The target is a 4'-phosphopantetheinyl transferase domain-containing protein from Micrococcales, possibly a single domain of it: MTPLVRWLPVAEVDPGWRSVLDDGERARLEAKSGPEEQARFVGAAALMRRVVGELAGCDPADVGLRRDCPDCDLPHGRPVPTGAAQGWHVSASHSGPHVLVAASARPVGVDVELVRSRPPSAALVARVVSPGEGEPADAEGFARLWAAKEAYLKALGTGLALPMSSVRVAEDRAVLLDGSAPEGRLERLDAPTGAVAWVCLT

The starting design is a 74-residue minibinder: DDLFEREDGIEVIVNSDGFRLQDPDGDDIDVVIDDDGVIHVYKWDEKKNEYEELSEESKSPYLDIIKDLIKRYR

The two are predicted to dock like this:
Amino acid sequence: MTPLVRWLPVAEVDPGWRSVLDDGERARLEAKSGPEEQARFVGAAALMRRVVGELAGCDPADVGLRRDCPDCDLPHGRPVPTGAAQGWHVSASHSGPHVLVAASARPVGVDVELVRSRPPSAALVARVVSPGEGEPADAEGFARLWAAKEAYLKALGTGLALPMSSVRVAEDRAVLLDGSAPEGRLERLDAPTGAVAWVCLT
Amino acid sequence: DDLFEREDGIEVIVNSDGFRLQDPDGDDIDVVIDDDGVIHVYKWDEKKNEYEELSEESKSPYLDIIKDLIKRYR
């Protein structure tokens, strides 16, 4: 199945979209440090409802999003569609001026990363690269590898529980080295200039 | 998708092994968390054209933000 993928520039987020947030999301929004962070959050929450609603054939207003955190009592976990959209999967990512959402009938993850002007430190590369992977040659290569691993981990739903060095990415596939999870099918997305992005289905 | 950004303008993309920061002056900072949980901070040195690991004193301004982010993502 092909995921439905949508981009939203942060600059296009309408402040009035705050009306779609549930009470838990409103509390999180008020805890954000500034207007750009707030715009990214509102944009992601609104876009997730639209994209899932399109796939589910329902009004975005009828899409609930549950964000139970497995590690704490706060509602900042992975979004899970509820209500009219129950059973669908969604993932959101934002970086700099970009919001990205994917939705699917299958578990899905997306990640967008800005390509920094400077290469990653050797120390950070060593934490991310798994045995048998090629080391990234430059900042773009690192961002591509990072985004691919993030998309896969998000599709698995493990969050920060697994180290990136436990994931091996080769071409359009991702796996856990210990074989404990399904293989991921990766697709590199057309990203805005200066960014890289992947979507992953498991 | 729950990346947290701090009010002081530091943008963060976080995972359990480390992450990259950009401070308000636009300096690229790499954070590495080793197997013992020790936080190492690397800042790009324009004169040397390479990263330098910050001393305990020099990394202090970043530590509260880093620890808060790690706590939120664990």

The site combines hydrophobic helical residues (L124, F142, W146), a proline-containing loop (P119, P120, S121) and positive charges (R116, R118, R127). The binder meets it mainly with strands and their connecting loops. Every structure and outcome here is computed, not measured in an assay. Each candidate carries substitutions in the binder and is compared with the baseline, the best design so far.

Candidate 1, F4M+R20I, is predicted to be harmless, with no clear benefit. Binder R20, on the second strand, lies against target R116, P120, L124 and F142 and hydrogen-bonds to the P119 backbone. Isoleucine gives up that bond and packs against target R116, L124 and W146, while binder M4 only grazes target E37. The binder shifts, and a new salt bridge from its D30 to target R116 may compensate. The baseline stands.

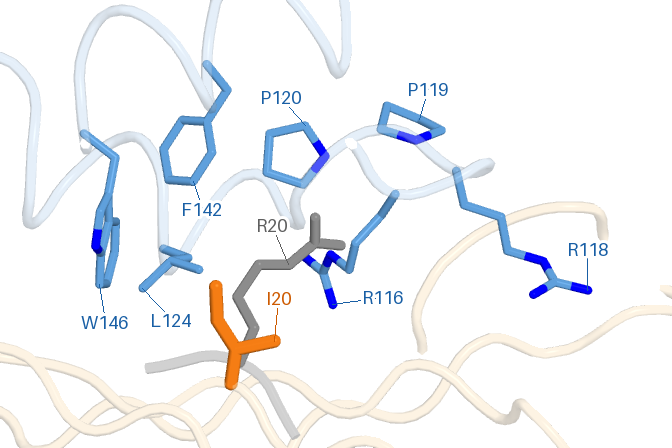
R20I, with the old side chain gray, the new one orange, and target residues including R116, L124 and W146 blue. Here and below, any dashes link polar atoms that lie close in one sampled model; the discussion ignores those that don't recur across predictions.

Candidate 2, E5T+F19Y, gives a predicted loss. Threonine removes the charge that pairs binder E5 with target R40, and tyrosine adds a hydroxyl where binder F19 skims target L124 and W146. Either could matter, but the candidate cannot be placed reliably, so its contacts are unknown.

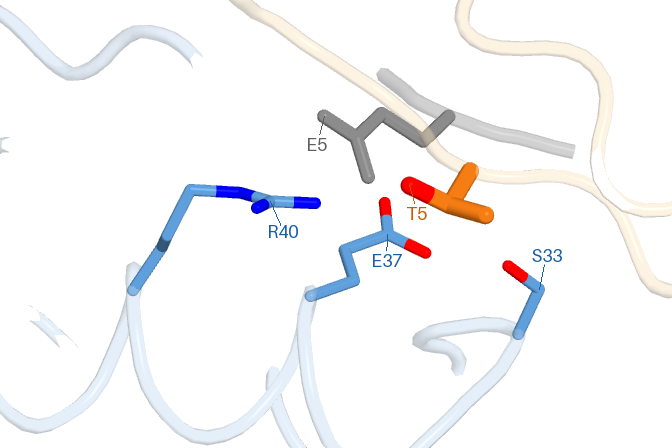
E5T, laid onto the earlier pose, near target S33, E37 and R40.

Candidate 3, E11D, brings a predicted gain. The loop glutamate only brushes target R40, whereas the shorter aspartate rests against target H94 in a shifted pose. Binder N15 also trades target W146 and M164 for A161. Since charge is conserved, the benefit probably comes from fit. D11 enters the baseline.

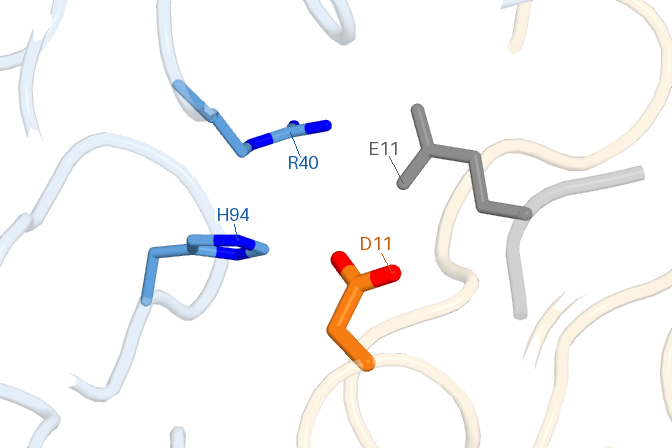
E11D near target R40 and H94, with the old binder laid onto the new pose.

Candidate 4, E7L+D8M, is predicted to be harmful. Binder position 7 has no lasting contact before or after. Its loop neighbor D8, however, hydrogen-bonds to the target G96 backbone and touches L114. Methionine loses both interactions and only glances off target K32 and E37.

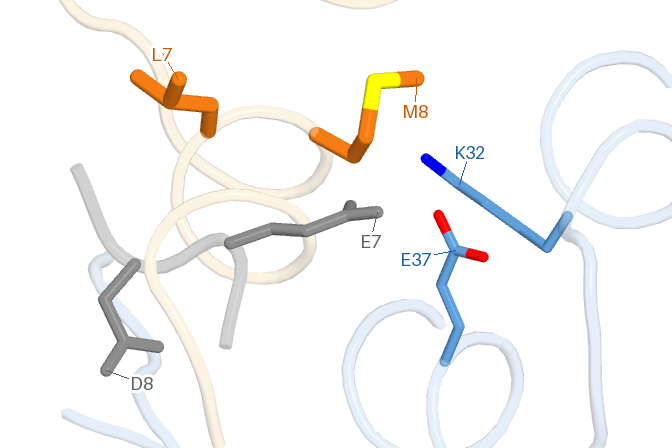
E7L+D8M near target K32 and E37, with the old binder laid onto the new pose.

Candidate 5, D8M alone, is also a predicted loss. The contacts with target G96 and L114 again disappear, leaving a faint touch on R116. D8M is thus enough to do harm in this baseline, plausibly by removing a polar anchor with little in return.

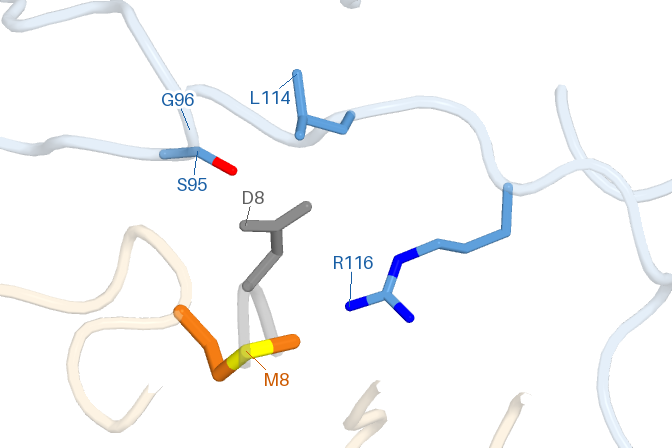
D8M beside target S95, G96, L114 and R116.

Candidate 6, R6L, is predicted to be harmful. Neither residue at this loop position keeps hold of the target, so direct contacts do not explain the result. The pose moves, with binder N15 leaving target A161 and binder D17 meeting target P163.

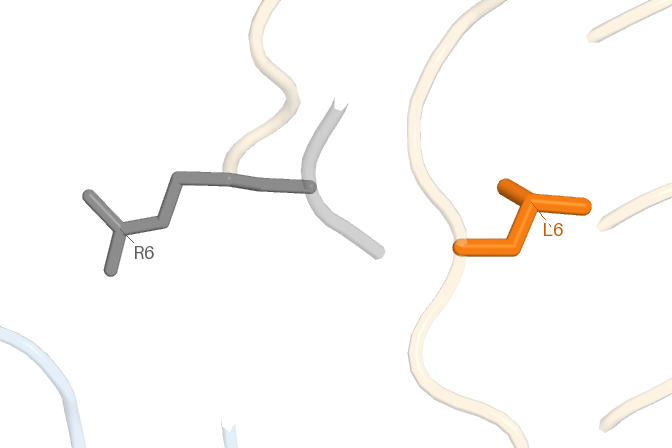
R6L, with the old binder laid onto the new pose and no target residue near enough to draw.

Candidate 7, D8M+V12D, yields a predicted gain. Binder M8 has no stable partner, and D12, replacing a loop valine that grazes target E150, sits near the like charges of target D111 and E150. These contacts do not account for the gain, although binder R6 now makes backbone hydrogen bonds to target E37 and R40. Because D8M alone is unfavorable, V12D appears to make the difference, at least alongside M8, perhaps by rearranging the loop. Both substitutions are kept.

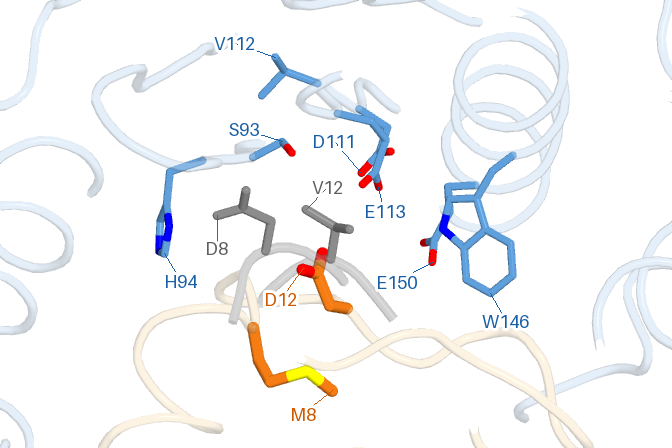
D8M+V12D, with target residues including H94, D111 and E150.

Candidate 8, I13M+F19M, is predicted to be helpful. On the first strand, binder I13 scarcely reaches target E150 and A161, but M13 settles against F142, A143 and W146. A long, flexible, nonpolar side chain suits such an aromatic surface. Binder position 19 remains in marginal contact with target L124 and W146. As the pose shifts, binder I10 gains a backbone-to-backbone hydrogen bond with target G96, and binder D11 meets target L114. Neither substitution is tested alone, and both join the baseline.

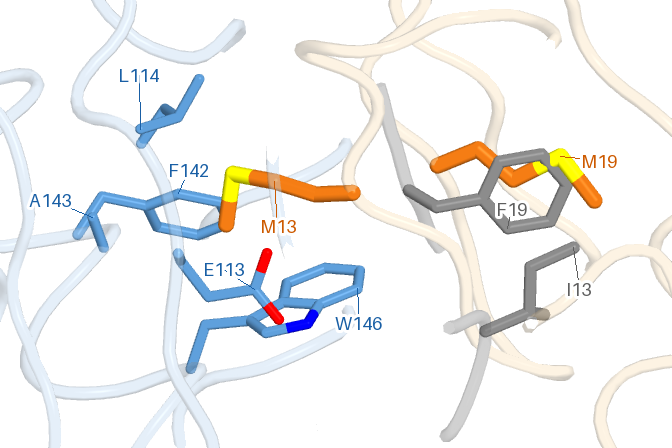
I13M+F19M near target F142, A143 and W146, with the old binder laid onto the new pose.

Candidate 9, V14R+R74Y, produces a predicted loss. Binder position 14, on the first strand, stays peripheral, exchanging light contact with target W146 and E150 for light contact with E150, L160 and A161. The binder's terminal residue leaves target D71 and bonds through its backbone to target H76. The cost may lie elsewhere, since the binder shifts and loses hydrogen bonds to target G96 and E150.

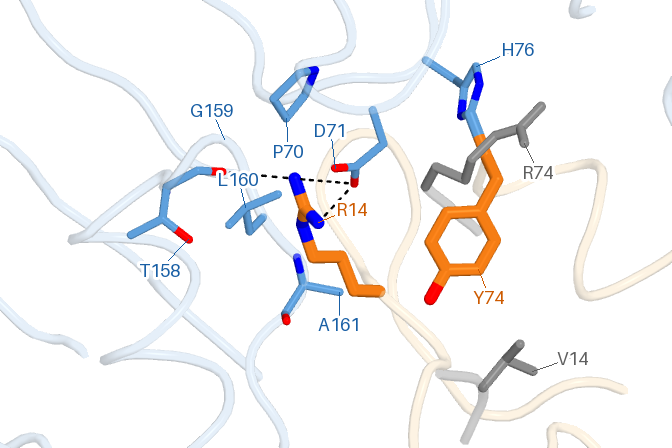
V14R+R74Y near target D71, H76, L160 and A161, with the old binder laid onto the new pose.

For candidate 10, E5L+R20Y, the predicted loss is large. In this baseline, binder E5 forms a salt bridge with target K32 and lies against F41 and H94; leucine keeps none of this. Binder Y20 still packs into the hydrophobic patch but lacks arginine's hydrogen bonds to the target R118 and P119 backbones. The bond to target G96 also breaks. Either substitution could be responsible.

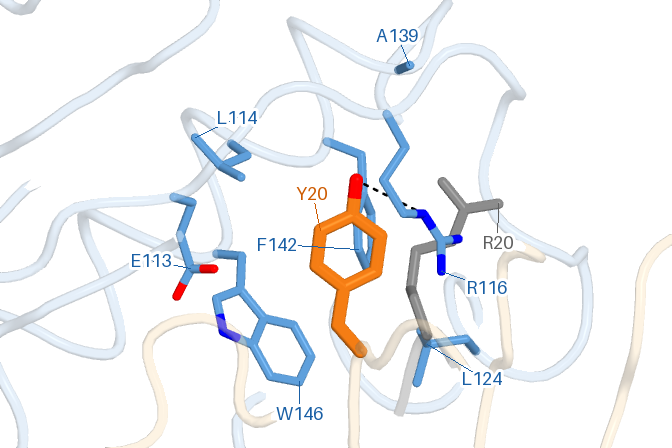
R20Y among target R116, L124, F142 and W146.

Candidate 11, F4L+V14A, is predicted to be very harmful. The backbone hydrogen bond from binder F4 to target H94 vanishes, while the small A14 comes to rest on target L153. Binder D12 gains a salt bridge with target K154, but contacts with target G96 and L114 are lost. Even conservative substitutions can apparently displace this loop.

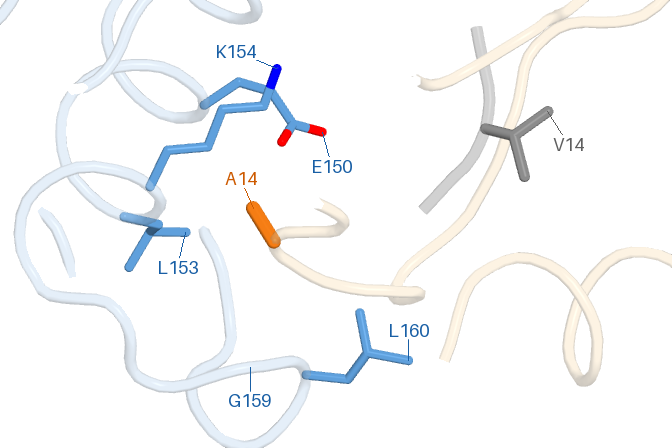
V14A near target E150, L153 and K154, with the old binder laid onto the new pose.

Candidate 12, I10S+Y51W, gives a predicted gain. Serine sheds isoleucine's packing against target R40 and G96 but retains the backbone bond to G96. On the fifth strand, tryptophan, like tyrosine, hydrogen-bonds to the target P119 backbone and covers P120 and S121. A broader ring may fit the proline better, but the contacts do not establish a cause or separate the substitutions. Both are carried forward.

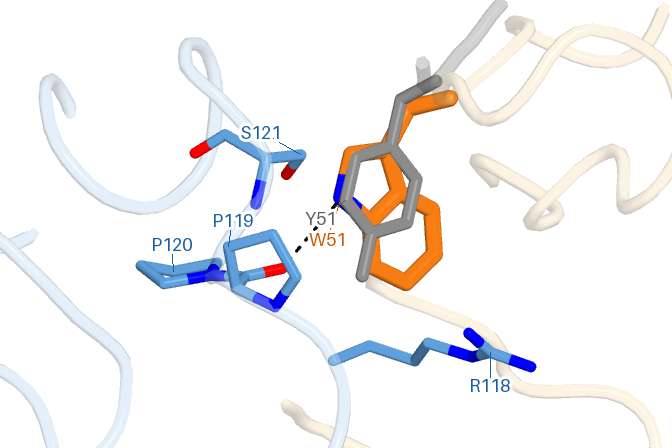
Y51W beside target R118, P119, P120 and S121.

Candidate 13, E5D+E7N, suffers a large predicted loss. Binder E7, which now leans on target E37, loses that contact as asparagine, while position 5 moves from the edge of target S33 onto E37. In the altered pose, binder S10 and D11 release target G96, L114 and R116. New contacts with target R28, R78 and P79 seem a poor exchange.

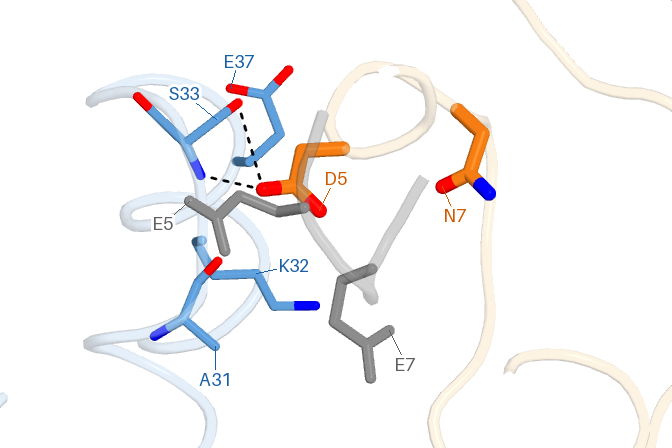
E5D+E7N near target K32, S33 and E37, with the old binder laid onto the new pose.

Candidate 14, R20M+D28E, is predicted to be strongly harmful. Methionine preserves much of arginine's packing but cannot donate its hydrogen bonds to the target R118 and P119 backbones. On the third strand, binder E28 replaces aspartate's salt bridges to target R116 and R118 with hydrogen bonds to S117 and R118. Binder S10 and D11 again lose their partners, so the damage may extend beyond the substituted positions.

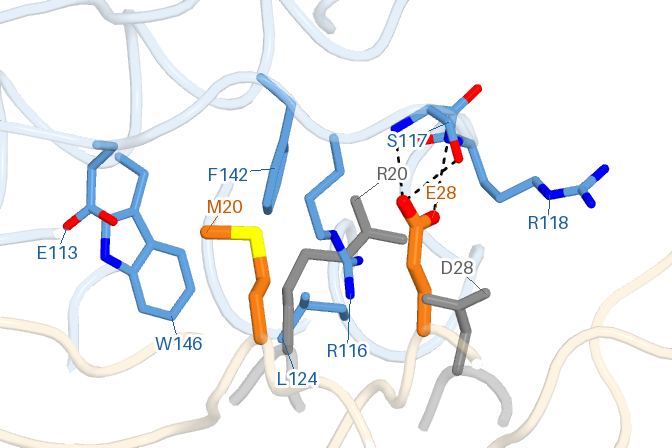
R20M+D28E among target R116, S117, R118, L124 and F142.

Candidate 15, G18Y+R74A, leads to a large predicted loss. Where binder G18 hardly meets target L124 and W146, tyrosine presses against both, as well as R127 and M164, and hydrogen-bonds to the M164 backbone. Binder position 74 swaps packing on target D71 for a backbone bond to H76. Despite the richer local contacts, the binder shifts and loses its bonds from S10 and D11 to target G96 and R116, possibly because the ring needs too much room.

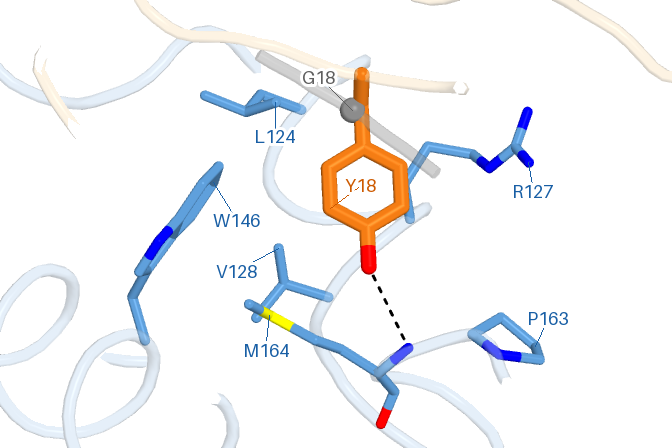
G18Y among target L124, R127, W146 and M164.

The best design overall is candidate 12, which carries D8M+I10S+E11D+V12D+I13M+F19M+Y51W. It shows a large predicted gain over the start, and its interface is modelled with confidence.

Its sequence is: DDLFEREMGSDDMVNSDGMRLQDPDGDDIDVVIDDDGVIHVYKWDEKKNEWEELSEESKSPYLDIIKDLIKRYR

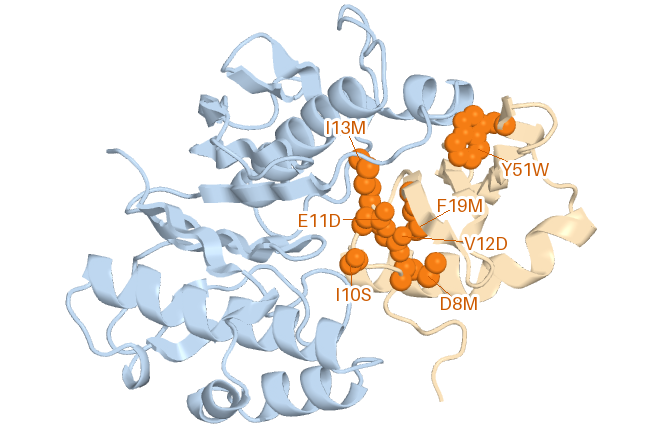
The final complex, with the target pale blue, the binder pale orange and side chains that differ from the start as orange spheres.

The predictions favor a binder that covers the target's hydrophobic patch and answers its arginines with acids. Binder M13 supplies flexible nonpolar packing against target F142, A143 and W146, binder V32 covers target A123 and L124, and the aromatic binder residues W44 and W51 lie along target R118 to S121. Binder D11, D17, D28, D35 and E46 pair with target R116, R118 or R127, while binder N15 and D30 hydrogen-bond to target E150 and S121, respectively. Arginine at binder position 20 offers both packing and hydrogen bonds, although isoleucine is tolerated alongside F4M in the starting design.

The predictions also favor short polar residues at binder positions 10 to 12, with the loop held against target G96, L114 and R116. Once the backbone bond from binder position 10 to target G96 has formed, every losing candidate breaks it. The substitutions to avoid are therefore those that come with displacement of this loop, as in the pairs that alter binder positions 4, 5, 14 or 20 or add bulk at 18, however attractive their new local contacts look.